Researcher: The target is a universal stress protein from Haloferacales, possibly just one domain of it: MSILVPVREDAHSKNTIPLGYDLAKKYDEKLVALHVIPQKEFEEYKKSLTEISEFDDYSFTQEASKAKTIAKQIVEIHLDEFDSTRIETRGRVGDRAEEILLEADELDPRFMVAGGRRKSPVGKALFGSTTQEILLSSENPVVTTMQD

The starting minibinder is: SEAIEKLVEEDKPDEPFFVVGKNIVVLYFKTPKGEYKSLRYENISGVTIEELIEYFDELADKAEEKYFN

Backbone model:
């Protein structure tokens, strides 16, 4: 089994990635870091290319590979000294929550790790729309991290 | 669940976090005295996102009331 951590360029990754890695170590499993390039962003980029350019064969596979590279970069930013053989990176294109849940179906992870924010012990929990959809729809346990 | 308890017992993270399972929500946190505690709701199913957020807020409020004064 594995620990699935959706990653993106935001403040939550500083908390979700280290927790996910610690869980992976404790179970002697892999951390699977997944980045999803949103469908809208991909379609806008693709449209821009087709209007100007010779990139007729730019493909979904190339964009997913780009997302995998982004996932690797995000993991490397948020982990000091780590066992690279424990980490696996993956990329997808589409609706973030939908693609994350599809990846979870394929992996059957022990946990997913998702970001949340809490201003203080007294404040309400704040979750983005992607985390909310994961919390409602996941068949796997979800660990949320809270901002310090 | 058992991995989370092991993490809390051994690494003792400072930040609170929730674990959401099929019909359970657990809050793990560190008290001002340095003690690790958990609070939970069990046998919850068929909830909306608003109800789930209410469970998070209720657990946080209970933890604050009981341990953070």

How does it sit?

Modeller: All structures and binding changes here come from computation, with none measured. The binder's first strand pairs with the target's, through backbone hydrogen bonds from binder Phe18 and Val20 to target Thr144 and Val142. The binder's first helix lies against target Leu23, Lys26, Tyr27 and Phe111. Its second covers target Leu135 and Leu136 and reaches the loop around Phe127.

Researcher: What does leucine in place of Ala60, in the binder's second helix, do?

Modeller: It scores level with the start and is not kept. Alanine grazes target Arg118 and Pro121, and leucine grazes Arg118 and Gly123, so the extra bulk apparently finds little to rest on.

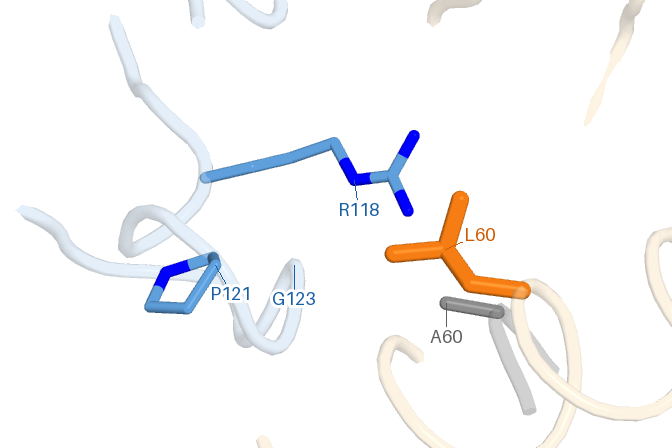
Leucine in place of binder Ala60, with the old side chain gray, the new one orange, and target Arg118, Pro121 and Gly123 blue. Throughout, dashed lines are the polar contacts of just the one model drawn; only those that persist from model to model count as bonds in the text.

Researcher: How about lysine in place of Phe18, with arginine in place of Glu64?

Modeller: The calculation strongly disfavors the pair, and it is dropped. Binder Phe18 pairs with target Thr144 and rests against Met146, while Glu64, in the second helix, meets target Pro121 and Val122. The variant has no reliable placement, so its contacts cannot be read. Losing the ring or adding positive charge could be responsible.

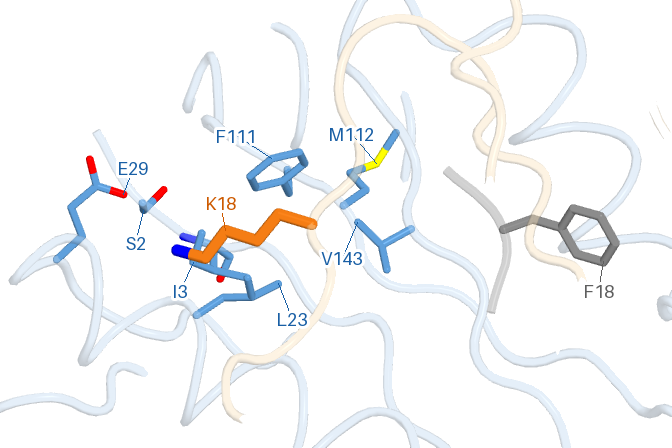
Lysine in place of binder Phe18, with the variant overlaid on the earlier pose near target Leu23, Phe111 and Val143.

Researcher: And tryptophan in place of Pro16, in the loop before the binder's first strand?

Modeller: That is predicted to be harmless but no help, so proline stays. Proline only brushes target Arg118 and Met146. Tryptophan, which has the backbone NH that proline lacks, forms a backbone hydrogen bond with Met146, but its large ring finds no steady packing.

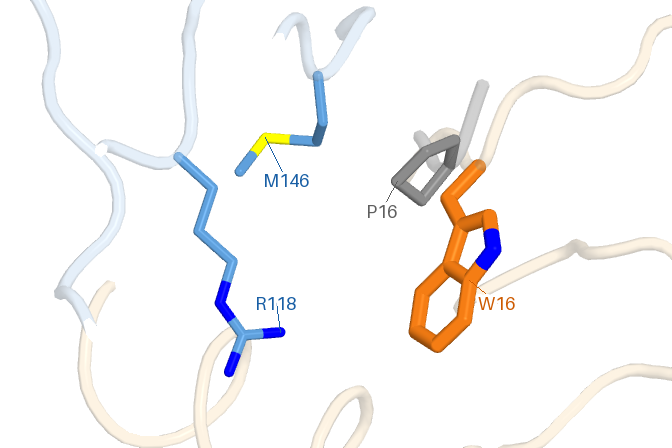
Tryptophan in place of binder Pro16, beside target Arg118 and Met146.

Researcher: What about glutamate in place of Lys6, with tyrosine in place of Ala60?

Modeller: This design scores above the start and becomes the running best. In the first helix, binder residue 6 trades a glancing contact with target Lys26 for one with Tyr27. Tyr60 settles against target Arg118, which alanine hardly reaches, and aromatic rings suit arginine's flat, charged end. Binder Asp11 also loses both its salt bridge to target Lys26 and its proximity to the like-charged Asp22. This design alone cannot divide the credit.

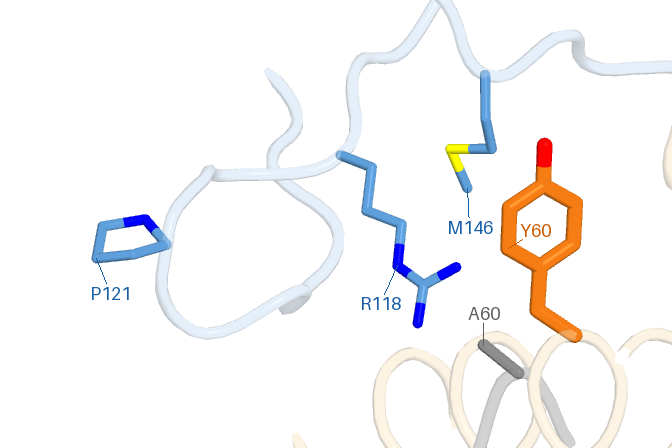
Tyrosine in place of binder Ala60, with target Arg118, Pro121 and Met146.

Researcher: What happens with valine in place of Asp11, in the loop after the binder's first helix?

Modeller: The calculation favors it, and it joins the running best. The aspartate has no lasting target contact by now, whereas valine nestles against target Leu23. A nonpolar group probably suits that hydrophobic surface better than a charge. The gain comes even though binder Asp57 loses its hydrogen bond to the backbone of target Ala125.

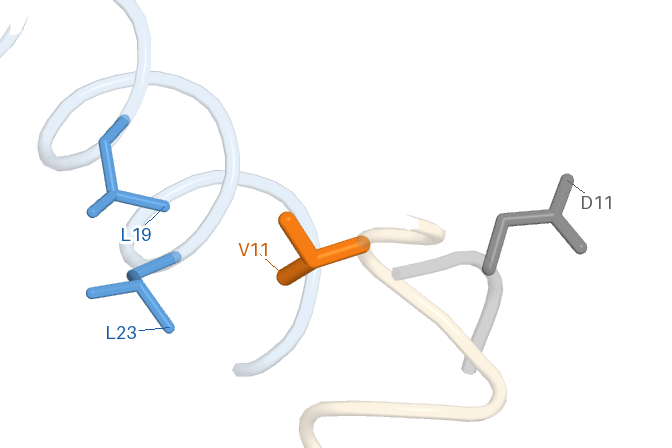
Valine in place of binder Asp11, with the old binder overlaid on the new pose beside target Leu19 and Leu23.

Researcher: Suppose we take serine in place of Phe18 and isoleucine in place of Tyr60?

Modeller: Together they score far below the running best and are discarded. Serine keeps the strand pairing and hydrogen-bonds to target Thr144, but gives up the packing on Met146. Isoleucine shifts to Met146, leaving target Arg118. New hydrogen bonds elsewhere do not compensate, which suggests that one or both rings matter more.

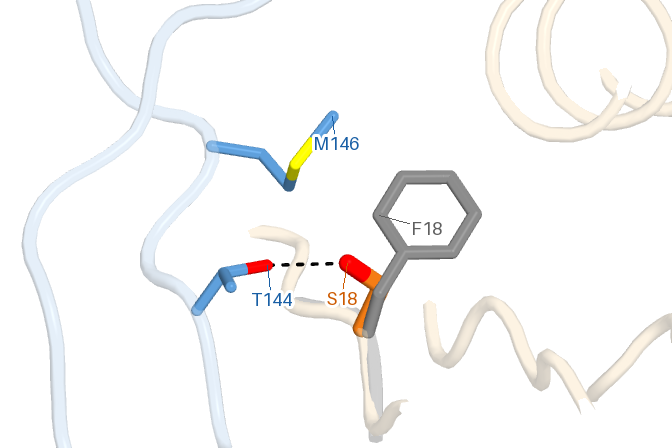
Serine in place of binder Phe18, next to target Thr144 and Met146.

Researcher: And alanine in place of Tyr60, by itself?

Modeller: It is predicted to be harmful, so tyrosine stays. Alanine only skims target Arg118, and binder Phe56 loses contact with target Thr144. This isolates a contribution from the tyrosine. Since leucine here is no better than alanine in the starting design, the ring's shape or reach probably counts for more than bulk alone.

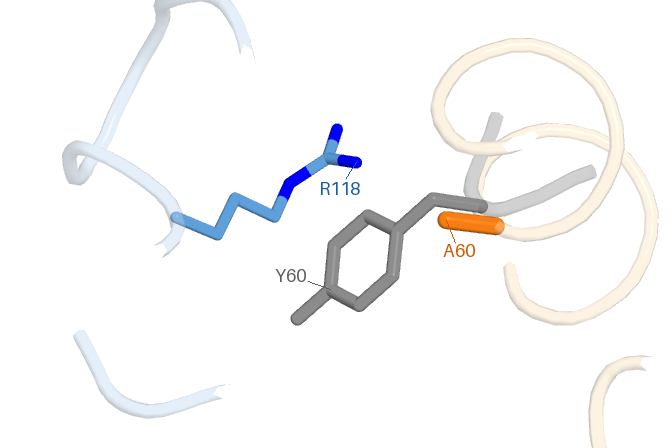
Alanine in place of binder Tyr60, facing target Arg118.

Researcher: What of lysine in place of Glu15, with methionine in place of Val47?

Modeller: The pair ties with the running best and is set aside. Both are binder loop positions. Glu15 leans on target Gln147, while lysine just reaches Asn15. Valine and methionine alike make only marginal contact with target Leu136. Both sites seem peripheral, though opposing effects could cancel.

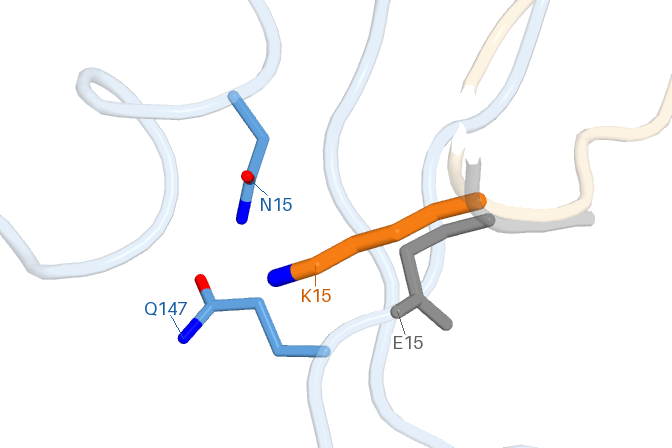
Lysine in place of binder Glu15, with target Asn15 and Gln147.

Researcher: How does serine in place of Asp57, in the second helix, fare?

Modeller: The calculation is indifferent, and aspartate is retained. It lies against target Lys124, which the shorter serine scarcely meets. Binder Glu54 gains a salt bridge to that lysine, perhaps making up the difference.

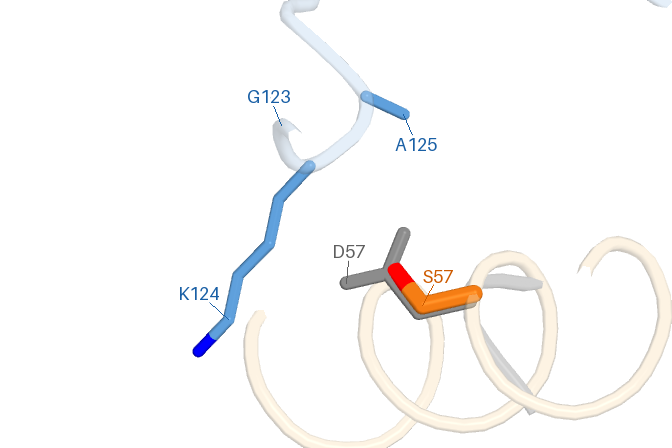
Serine in place of binder Asp57, near target Gly123, Lys124 and Ala125.

Researcher: What about leucine in place of Tyr28, in the binder's second strand?

Modeller: This design scores far above the running best and replaces it. Neither side chain has a steady contact with the target. Elsewhere, binder Glu10 gains a hydrogen bond involving the backbone with target Lys26, and binder Asp57 regains its bond to target Ala125. Leucine may let the binder's own fold settle better, but the contacts do not explain so large a gain.

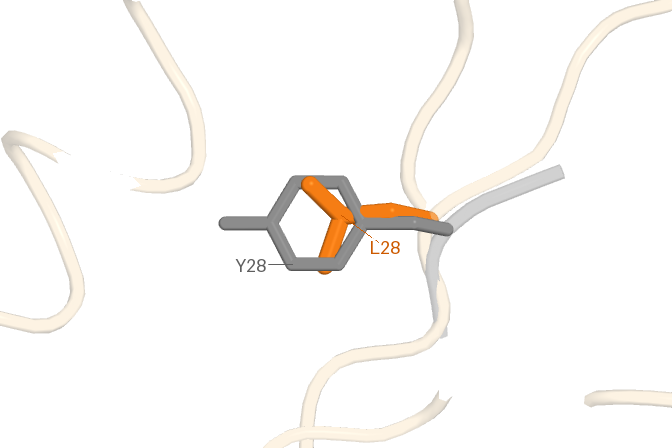
Leucine in place of binder Tyr28, with no target residue near enough to be drawn.

Researcher: And alanine in place of Pro16, with leucine in place of Phe56?

Modeller: They leave the prediction about where it is, and neither is adopted. Alanine loses proline's faint contact with target Met146. In the second helix, Phe56 spans target Ala125, Phe127, Thr144 and Met146, while leucine keeps only Phe127. Binder Val19 also loses target Phe111, so fewer contacts need not mean weaker predicted binding.

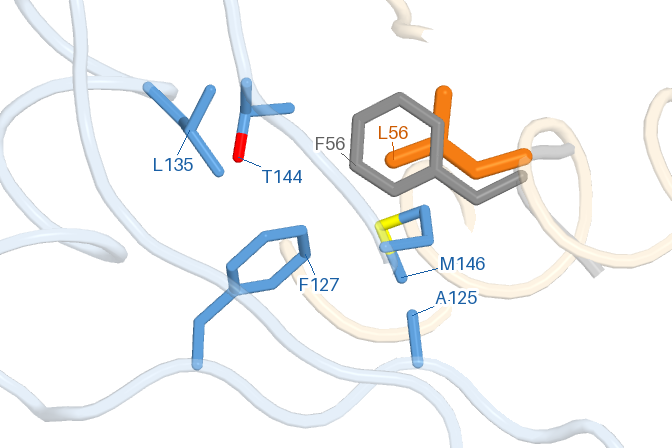
Leucine in place of binder Phe56, among target Ala125, Phe127, Thr144 and Met146.

Researcher: What does leucine in place of Phe56 do alone?

Modeller: It also scores alongside the running best, which keeps its phenylalanine. Leucine again holds only target Phe127, and binder Lys22 picks up a salt bridge to target Glu139. A nonpolar side chain that reaches Phe127 may be enough here.

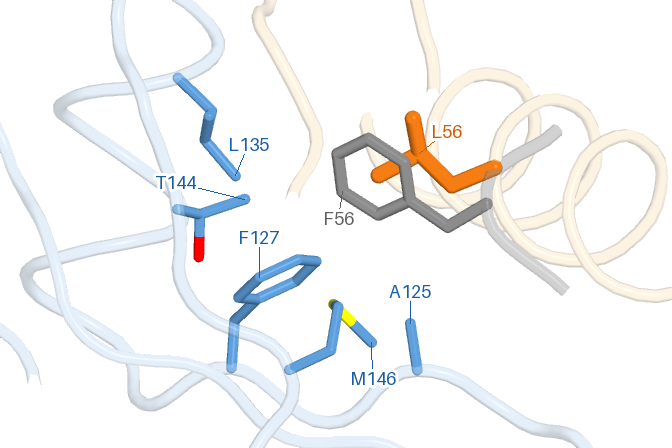
Leucine in place of binder Phe56 as a single mutation, with target Ala125, Phe127, Thr144 and Met146.

Researcher: How about alanine in place of Phe17, in the binder's first strand?

Modeller: It is predicted to be very harmful and is rejected. The ring lies across target Leu19, Val143 and Thr145, whereas alanine merely grazes Thr144 and Met146. Binder Glu15, Val19 and Phe56 lose contacts too. The phenylalanine probably anchors the strand by covering a hydrophobic patch that a methyl group cannot fill.

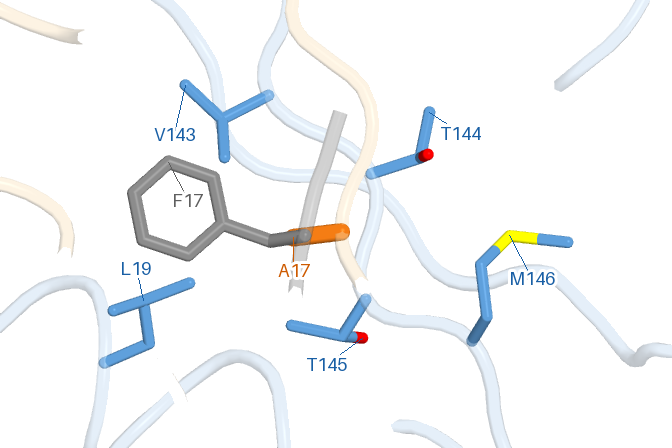
Alanine in place of binder Phe17, with target Leu19, Val143, Thr144, Thr145 and Met146.

Researcher: What about lysine in place of Glu15, with alanine in place of Pro16?

Modeller: The calculation neither favors nor disfavors them, so the running best stands. Glu15's packing on target Gln147 fades to a light touch, and residue 16 brushes Gln147 instead of Met146. As in the other designs that alter it, this binder loop seems tolerant.

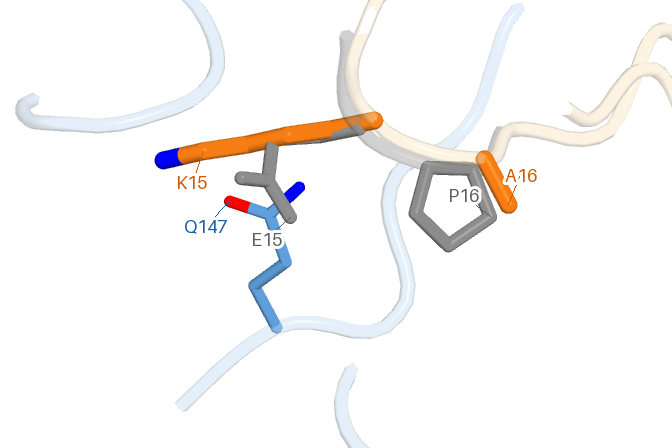
Lysine and alanine in place of binder Glu15 and Pro16, beside target Gln147.

Researcher: And tyrosine in place of Ser1, with leucine in place of Asp57?

Modeller: That combination falls far below the running best and is not carried forward. At the binder's tip, serine skims target Pro141 and tyrosine finds no stable partner. Leu57 rests on target Met146, abandoning aspartate's contact with Lys124 and hydrogen bond to Ala125. The first helix seems to shift as well: binder Ala3, Ile4 and Glu6 lose their packing, while Val11 and Lys12 gain contacts around target Lys26. Either mutation could be the cause.

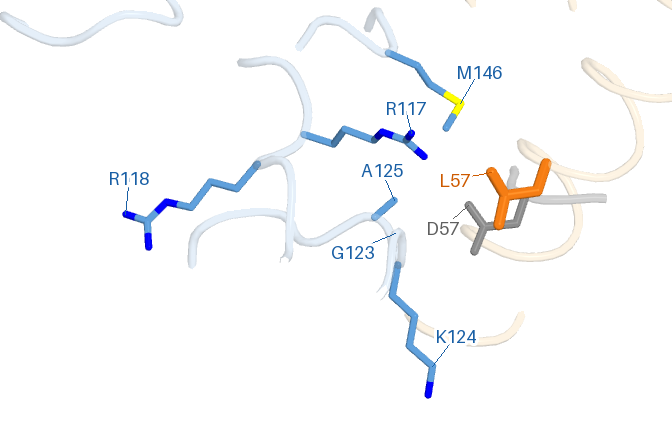
Leucine in place of binder Asp57, near target Lys124, Ala125 and Met146.

Researcher: What happens with isoleucine in place of Val19 and alanine in place of Tyr60?

Modeller: The pair is heavily disfavored and is dropped. In the binder's first strand, valine meets target Phe111 and Val143, but isoleucine keeps only Val143. Alanine again loses the packing on target Arg118. That mutation alone carries a smaller penalty in an earlier design, so isoleucine may add to the harm, though it is never tried separately.

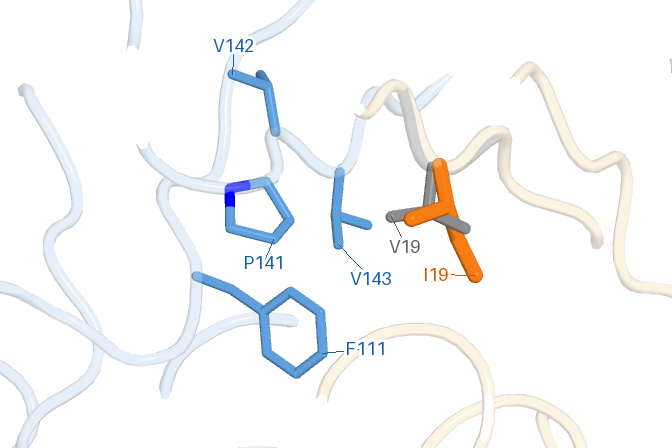
Isoleucine in place of binder Val19, with target Phe111, Pro141, Val142 and Val143.

Researcher: Which design is best overall?

Modeller: The one with glutamate in place of Lys6, valine in place of Asp11, leucine in place of Tyr28 and tyrosine in place of Ala60. It scores far above the start, with a confidently predicted interface: SEAIEELVEEVKPDEPFFVVGKNIVVLLFKTPKGEYKSLRYENISGVTIEELIEYFDELYDKAEEKYFN

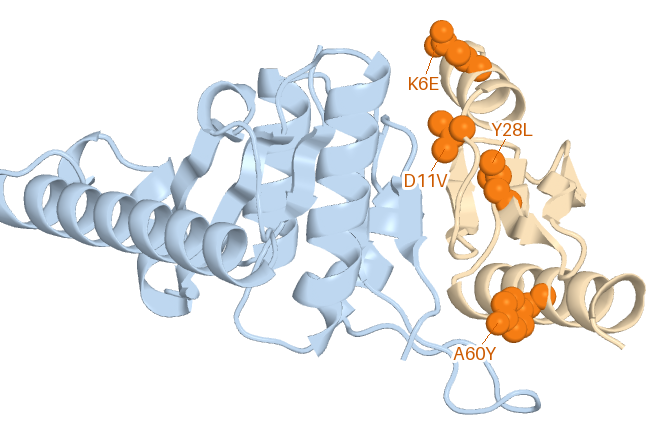
The whole final complex, with the target pale blue, the binder pale orange and the side chains that differ from the start as orange spheres.

Researcher: So what does this target want from a binder?

Modeller: The predictions favor a strand paired with target Val142 and Thr144, carrying nonpolar side chains. The clearest needs are a large hydrophobic residue like binder Phe17 over target Leu19 and Val143, and a ring like binder Tyr60 against target Arg118. Binder Phe18 and Val19 look worth keeping, though that evidence comes from paired mutations. Binder Val20, Ile49 and Leu52 cover target Leu135 and Leu136 but are never varied.

The predictions also prefer valine to aspartate at binder position 11, and leucine to tyrosine at 28, away from the interface. Position 56 accepts phenylalanine or leucine against target Phe127, and positions 15 and 16 are permissive. They argue against shrinking Phe17 or Tyr60 to alanine, and against relying on extra hydrogen bonds to replace lost aromatic packing.